# Designing a nanobody against the toxin RelE1

The target is RelE1, a toxin from Brevundimonas. The nanobody's site on it is mostly helical and mixes hydrophobic and charged side chains.

Target sequence: MNYRVRLLPPARSDLIRVSNFLAEVSPGAALRAADVLDKALRTLAMFPERAPKNRIGGRDMIVRFGQAGYVIRYRVVGADVIVTRIFHTLEDRSA

Starting nanobody: DVQLQASGGGSVQAGGSLRLSCVASQNIFSISSSGWYRQVPGSQRERVALIGVFITEYAGSVEGRFTISRDNAKNSIYLQMNNLKPEDSAVYYCRAEAGRDYWGQGTQVTVSS

Predicted starting complex, target first:
Amino acid sequence: MNYRVRLLPPARSDLIRVSNFLAEVSPGAALRAADVLDKALRTLAMFPERAPKNRIGGRDMIVRFGQAGYVIRYRVVGADVIVTRIFHTLEDRSA
Amino acid sequence: DVQLQASGGGSVQAGGSLRLSCVASQNIFSISSSGWYRQVPGSQRERVALIGVFITEYAGSVEGRFTISRDNAKNSIYLQMNNLKPEDSAVYYCRAEAGRDYWGQGTQVTVSS
Repeated sequence: MNYRVRLLPPARSDLIRVSNFLAEVSPGAALRAADVLDKALRTLAMFPERAPKNRIGGRDMIVRFGQAGYVIRYRVVGADVIVTRIFHTLEDRSA
Repeated sequence: DVQLQASGGGSVQAGGSLRLSCVASQNIFSISSSGWYRQVPGSQRERVALIGVFITEYAGSVEGRFTISRDNAKNSIYLQMNNLKPEDSAVYYCRAEAGRDYWGQGTQVTVSS
């Protein structure tokens, strides 16, 4: 049984922000990063409990990309995976 | 097994538009990382646009001019190509990735100056 993955409005805004930044500095890399992020989100639909729990009651999935990467922050609620934030690995993740 | 059929190519003058279609024999685009690639003879095939389950993205050279879309009821993805330039001339291939790769046979786009 697959989970339903939902991106909350802050996560959708995060996705746009990280995608726009990468497209600005490395347009060729933006397509590869989008592919990697889409696959990571699809993986959450199947195996949401593989990523370690974080200190705020959710989970952080690390997505490596080159020398950096992304963090997909989410919670599992019933059959739903609620993606709350998406960060670049060098961003402040305290919120 | 899934088969992809690409169509919609043709010849057009610079500044013109074309719309490519890729029809799948089964419902695959709603669960796949799909997109369009292009290839000029003697060069490597390059990705032009991606439409995944969650994310859509473009090559920098076509952003703002090309739009990828999906119609799950017709088992299809599309590439709307506006403001075409001679450097867009290539064979365009659709692809779907859902555990394995599926490729269309390609459709020729020729843009004359």

Every structure and outcome here is computed, and none comes from an experiment. Residues are numbered sequentially along each chain, not by an antibody scheme. Each round makes substitutions in the current lead, the best nanobody so far, and is judged against it.

## 1. p.Gly52Asn/p.Ala59Ile

In the binder's CDR2 loop, Gly52 grazes target Asp38, and Ala59 grazes target Leu31. Is binding better after both substitutions?

Prediction: No, far worse. No reliable complex emerges. Position 52 may lack room for a side chain, but either change could be responsible.

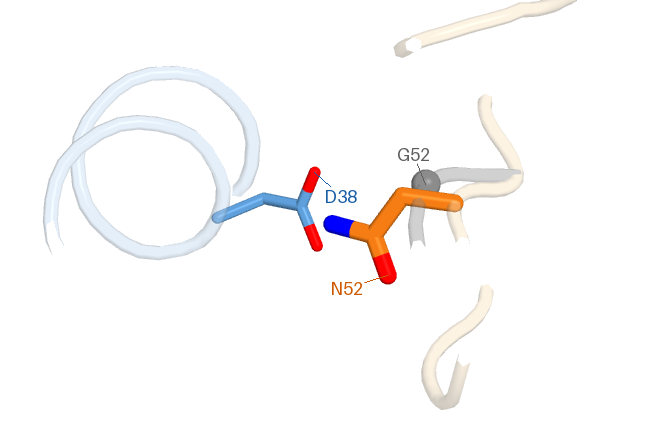
p.Gly52Asn overlaid on the earlier pose near target Asp38, with the old residue gray, the new orange and the target blue. Here and below, any dashes link polar atoms that lie close in one sampled model; some don't hold up in repeat predictions, and the text doesn't count them.

## 2. p.Leu50Phe

Leu50, in CDR2, rests against target Asp35. Does phenylalanine weaken or strengthen the grip?

Prediction: It strengthens it, and this becomes the current lead. Phe50 covers target Ala34, Asp35 and Asp38, so the ring probably fills the space better. Binder Ile31 and Ser33 gain hydrogen bonds to target Arg42, while binder Glu97 moves its salt bridge from that arginine to target Lys39.

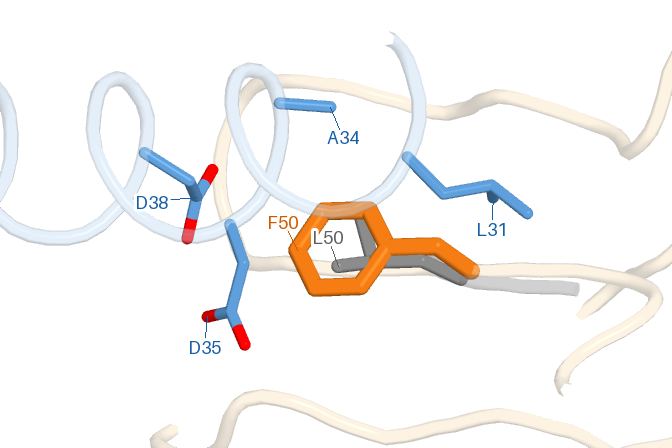
p.Leu50Phe beside target Ala34, Asp35 and Asp38.

## 3. p.Phe50Arg

Phe50 lies across target Ala34, Asp35 and Asp38. Will an arginine variant bind worse?

Prediction: Yes, far worse. It cannot be placed with confidence. Despite the nearby acids, a flexible positive side chain seems a poor replacement for a flat ring.

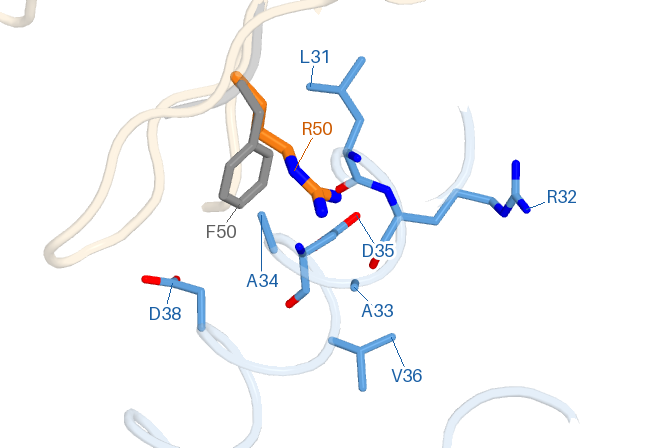
p.Phe50Arg overlaid on the earlier pose near target Ala34, Asp35 and Asp38.

## 4. p.Val53Lys

Val53, in CDR2, touches target Arg42, and its backbone hydrogen-bonds to target Asp38. What is the effect of lysine?

Prediction: Unfavourable, as binding suffers. Both contacts persist, so the cost may come from putting a positive charge beside the arginine.

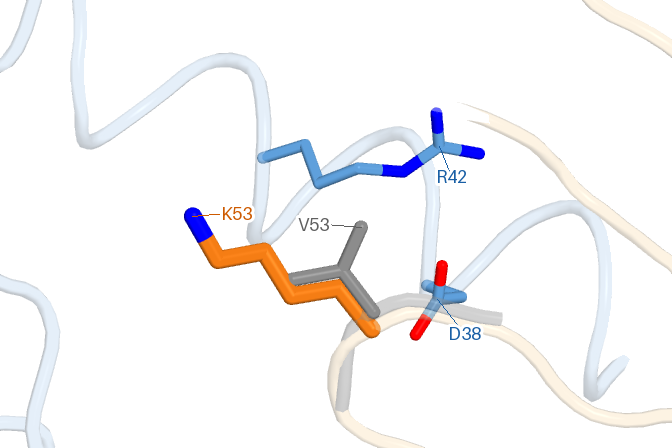
p.Val53Lys with target Asp38 and Arg42.

## 5. p.Ser32Glu/p.Ala59Leu

Ser32, in CDR1, only brushes target Arg42, as Ala59 does target Leu31. How does this pair change binding?

Prediction: It leaves binding about as is, and neither substitution is kept. Glu32 forms a salt bridge with target Arg42, and Leu59 meets target Pro27 and Leu31. Binder Glu97 now sits near target Asp35, where repulsion may offset those gains.

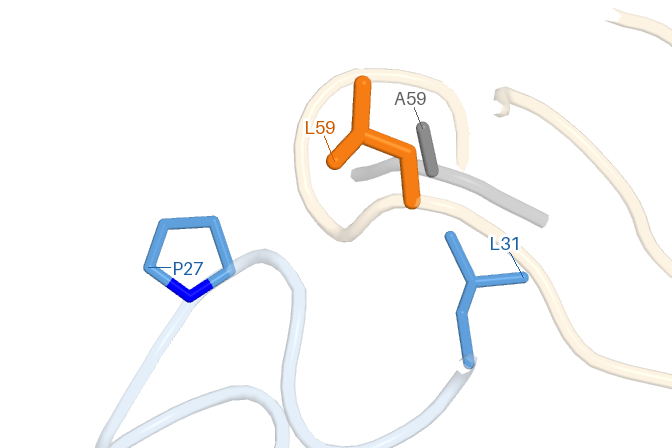
p.Ala59Leu with target Pro27 and Leu31.

## 6. p.Phe54Leu

Phe54, in CDR2, nestles among target Val5, Asp38, Leu41 and Arg42, with a backbone hydrogen bond to the aspartate. Does leucine leave the target more firmly bound?

Prediction: No, much less firmly. No dependable arrangement is found, suggesting that this patch needs a broad ring and that hydrophobicity alone is insufficient.

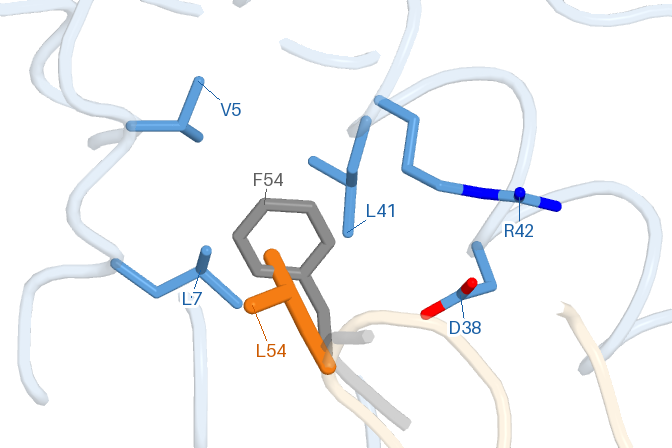
p.Phe54Leu overlaid on the earlier pose near target Val5, Leu41 and Arg42.

## 7. p.Phe54Leu/p.Glu57Gln

Phe54 occupies that same patch, while Glu57, also in CDR2, hydrogen-bonds to target Ser19 and touches target Leu31 and Ala34. Is binding better after both change?

Prediction: No, it is much worse. Placement is again uncertain. Leu54 does that alone, so little can be learned about Gln57.

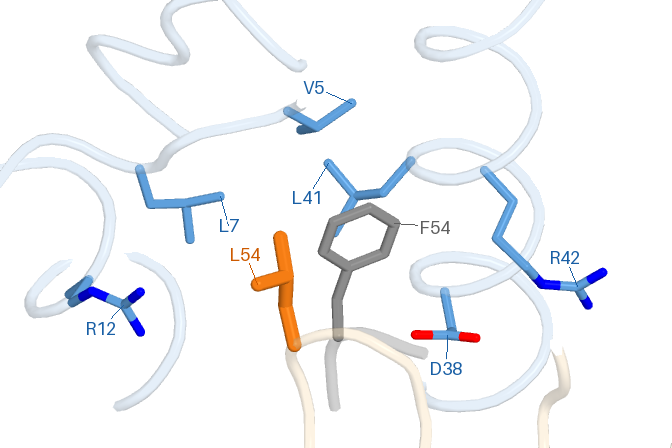
p.Phe54Leu with target Val5, Asp38, Leu41 and Arg42.

## 8. p.Phe50Tyr/p.Tyr58Ile

Phe50 covers target Ala34, Asp35 and Asp38, whereas Tyr58, in CDR2, scarcely reaches target Leu31. Does this pair loosen or tighten the grip?

Prediction: It tightens it, and both substitutions carry forward. Tyr50 keeps the ring contacts and adds a hydrogen bond to target Asp35, while Ile58 stays peripheral. That bond plausibly helps, though its effect is not isolated. Binder Arg47 loses its salt bridge to target Asp35, and binder Ile31 its backbone bond to target Arg42.

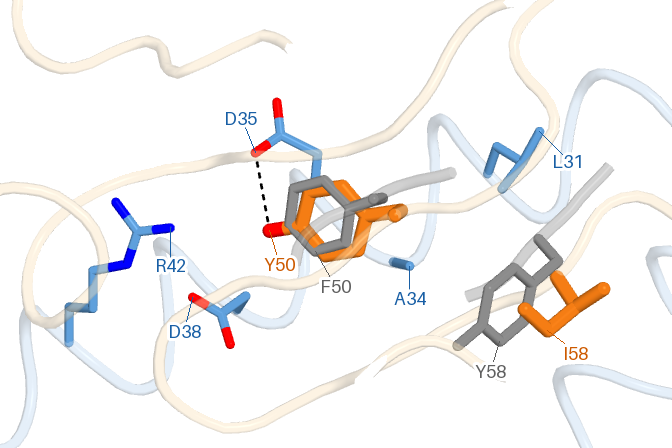
p.Phe50Tyr/p.Tyr58Ile with target Leu31, Ala34, Asp35 and Asp38.

## 9. p.Tyr50Leu

Tyr50 lies along the target helix and hydrogen-bonds to its Asp35. Will the original leucine bind worse?

Prediction: Yes, much worse. No convincing complex forms, probably because leucine supplies neither the ring nor the hydroxyl.

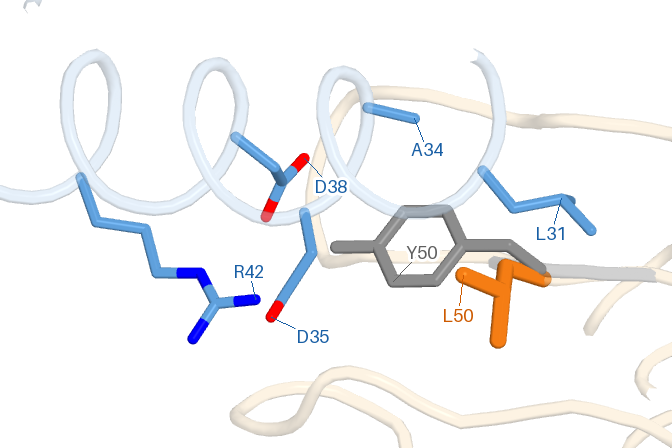
p.Tyr50Leu overlaid on the earlier pose near target Ala34, Asp35 and Asp38.

## 10. p.Ile31Val/p.Tyr50Leu

Ile31, in CDR1, skims target Arg42, and Tyr50 spans target Ala34, Asp35 and Asp38. How would you characterise the effect of replacing both?

Prediction: Strongly unfavourable. Val31 remains marginal, and Leu50 packs only against target Asp35. Binder Ser33 gains a hydrogen bond to target Asp38, and binder Glu97 a salt bridge to target Arg42, but these apparently cannot replace the tyrosine.

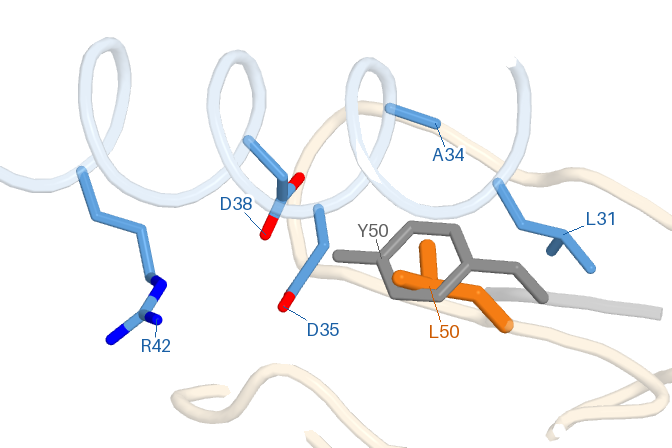
p.Tyr50Leu with target Ala34, Asp35 and Asp38.

## 11. p.Ser32Arg/p.Phe54Ser

The backbone of Ser32 hydrogen-bonds to target Arg42, and Phe54 contacts target Val5, Asp38, Leu41 and Arg42. What do these substitutions do to binding?

Prediction: They erode it severely. The binder has no trustworthy placement. Losing the ring is a likely cause, and Arg32 might also repel target Arg42.

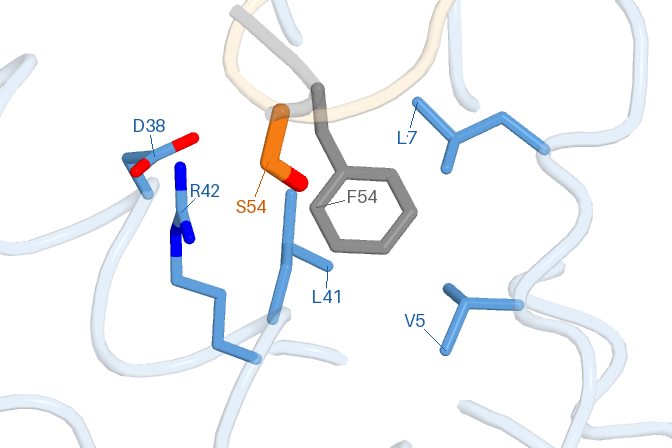
p.Phe54Ser with target Val5, Leu41 and Arg42.

## 12. p.Ile31Thr/p.Phe54Tyr

Ile31 hardly meets target Arg42, while Phe54 sits against it and target Val5, Asp38 and Leu41. Does this variant hold the target more firmly than the current lead?

Prediction: Yes, more firmly, and both substitutions are kept. Thr31 and Tyr54 make the same contacts as their predecessors, and binder Glu97 approaches the like-charged target Asp35. The contacts do not explain the gain, and neither substitution can take sole credit.

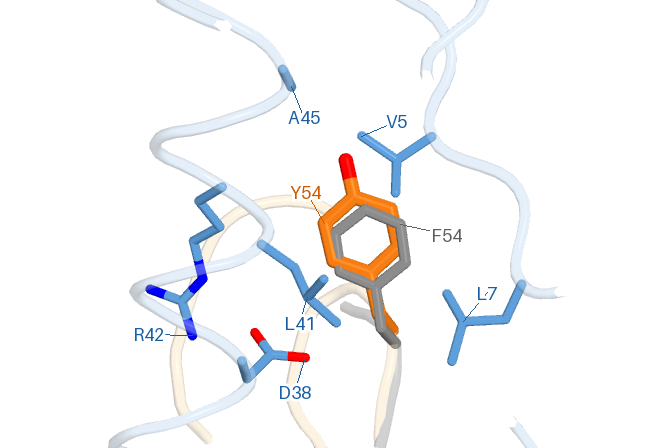
p.Phe54Tyr with target Val5, Leu41, Arg42 and Ala45.

## 13. p.Tyr50Asn/p.Glu97Asn

Tyr50 covers target Ala34, Asp35 and Asp38. Glu97, in CDR3, pairs with target Lys39 but lies near target Asp35. Is binding better with two asparagines?

Prediction: No, far worse. Asn50 keeps the hydrogen bond to target Asp35 without the packing, and Asn97 makes no steady contact. Binder Ser33, Tyr54 and Glu57 each lose a contact too. The hydrogen bond alone seems insufficient, though the missing salt bridge may also matter.

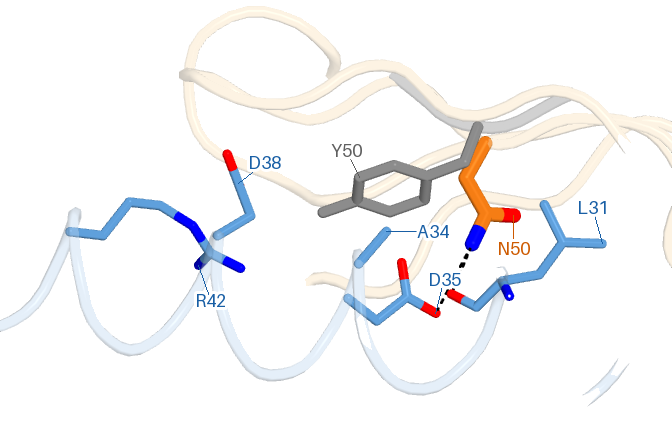
p.Tyr50Asn with target Ala34, Asp35 and Asp38.

## 14. p.Tyr50Leu/p.Tyr54Phe

Tyr50 bonds to target Asp35, and Tyr54 covers the patch around target Leu41. Does restoring both original residues weaken or strengthen the grip?

Prediction: It weakens it greatly. Phe54 retains its contacts, but Leu50 touches only target Asp35, making position 50 the likelier cause. Binder Arg47 regains its salt bridge, while binder Ser33 and Glu97 lose their links to target Arg42 and Lys39, respectively.

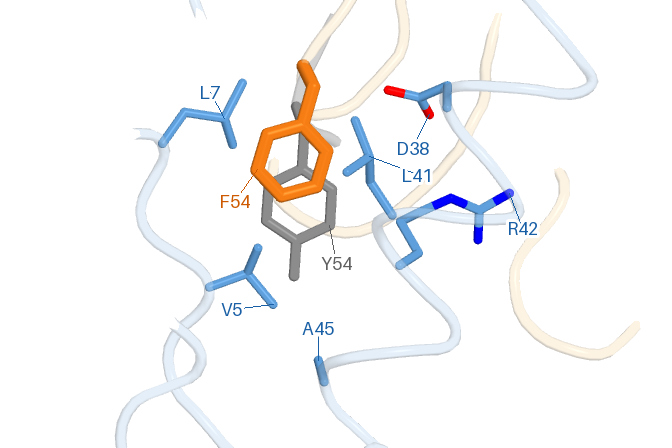
p.Tyr54Phe with target Val5, Leu41, Arg42 and Ala45.

## 15. p.Ser33Asp/p.Ile55Phe

Ser33, in CDR1, hydrogen-bonds to target Asp35 and Arg42. Ile55, in CDR2, tucks among target Leu15, Ala34, Leu37, Asp38 and Leu41. Is this variant going to bind worse?

Prediction: Yes, far worse. No well-defined complex results. Asp33 may repel target Asp35, and Phe55 may be too bulky.

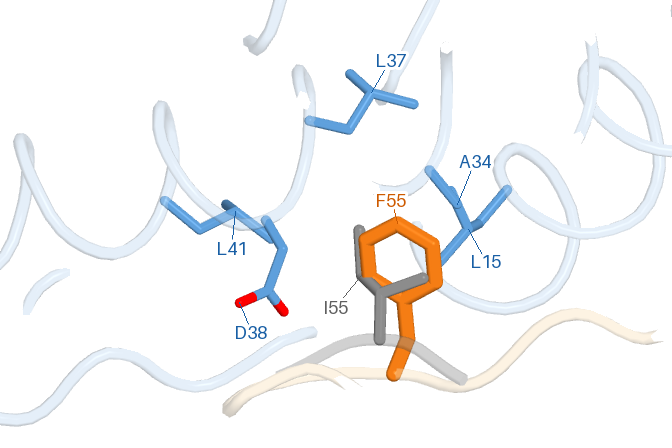
p.Ile55Phe with target Leu15, Ala34, Leu37 and Leu41.

## 16. p.Ser32Asp/p.Ile55Phe

Ser32 lightly touches target Arg42, and Ile55 fills the target's leucine-lined hollow. What effect does this pair have?

Prediction: A very unfavourable one. Asp32 stays peripheral. Phe55 reaches target Leu7 but leaves target Ala34, and binder Tyr50 no longer packs against target Asp38. The larger ring may shift the fit, although Asp32 could contribute.

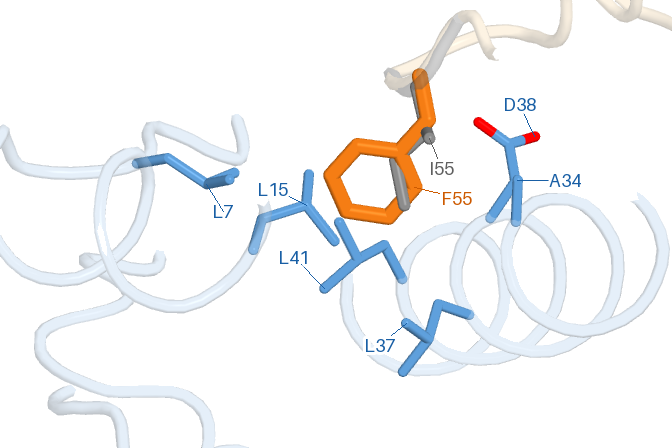
p.Ile55Phe with target Leu7, Leu15, Leu37 and Leu41.

## 17. p.Ser33Arg/p.Val53Ile

Ser33 bridges target Asp35 and Arg42, while Val53 contacts target Asp38 and Arg42. How does enlarging both change binding?

Prediction: It erodes binding sharply. The variant cannot be positioned reliably. Arg33 may crowd and repel target Arg42, but Ile53 is not tested separately.

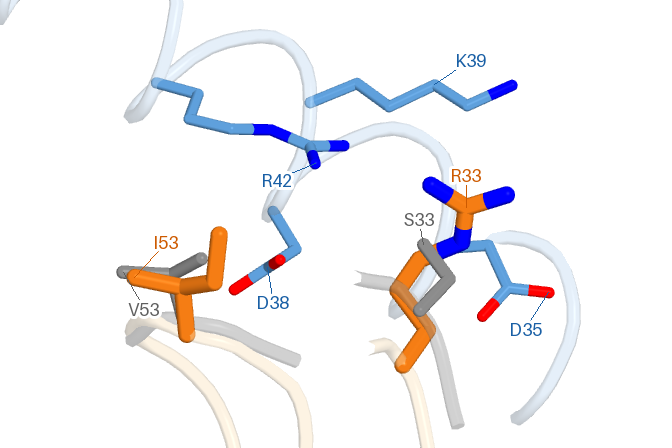
p.Ser33Arg/p.Val53Ile with target Asp35, Asp38, Lys39 and Arg42.

## What this target wants

The best design comes from round 12 and is predicted to bind far better than the start, with a confidently modelled interface. It carries p.Ile31Thr/p.Leu50Tyr/p.Phe54Tyr/p.Tyr58Ile.

Final nanobody: DVQLQASGGGSVQAGGSLRLSCVASQNIFSTSSSGWYRQVPGSQRERVAYIGVYITEIAGSVEGRFTISRDNAKNSIYLQMNNLKPEDSAVYYCRAEAGRDYWGQGTQVTVSS

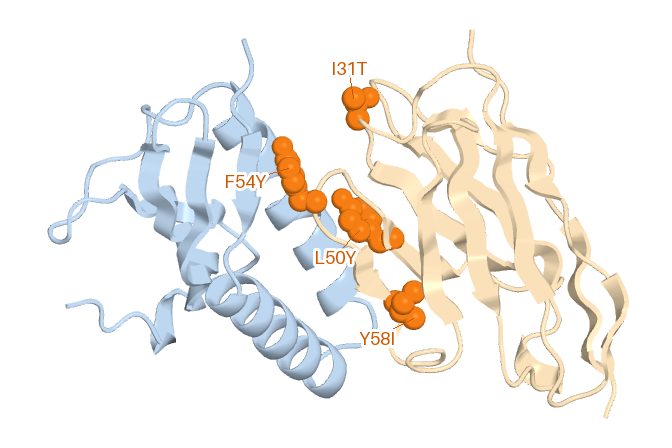
The final complex, with the target pale blue, the binder pale orange and side chains that differ from the start as orange spheres.

The predictions favor an interface carried by CDR2. Position 50 suits an aromatic ring across target Ala34, Asp35 and Asp38, with tyrosine adding a hydrogen bond. Position 54 suits another ring against target Val5, Leu41 and Arg42, and Ile55 fits among the target's leucines. The backbone of binder residues 53 to 55 anchors on target Asp38.

Around this core, the favored design keeps a small polar Ser33, an uncharged Val53, and Glu57 and Glu97 reaching target Ser19 and Lys39, respectively. The predictions argue against removing either ring or placing lysine at 53. Less directly, since these come only in pairs, they also discourage phenylalanine at 55 and a charge at 33.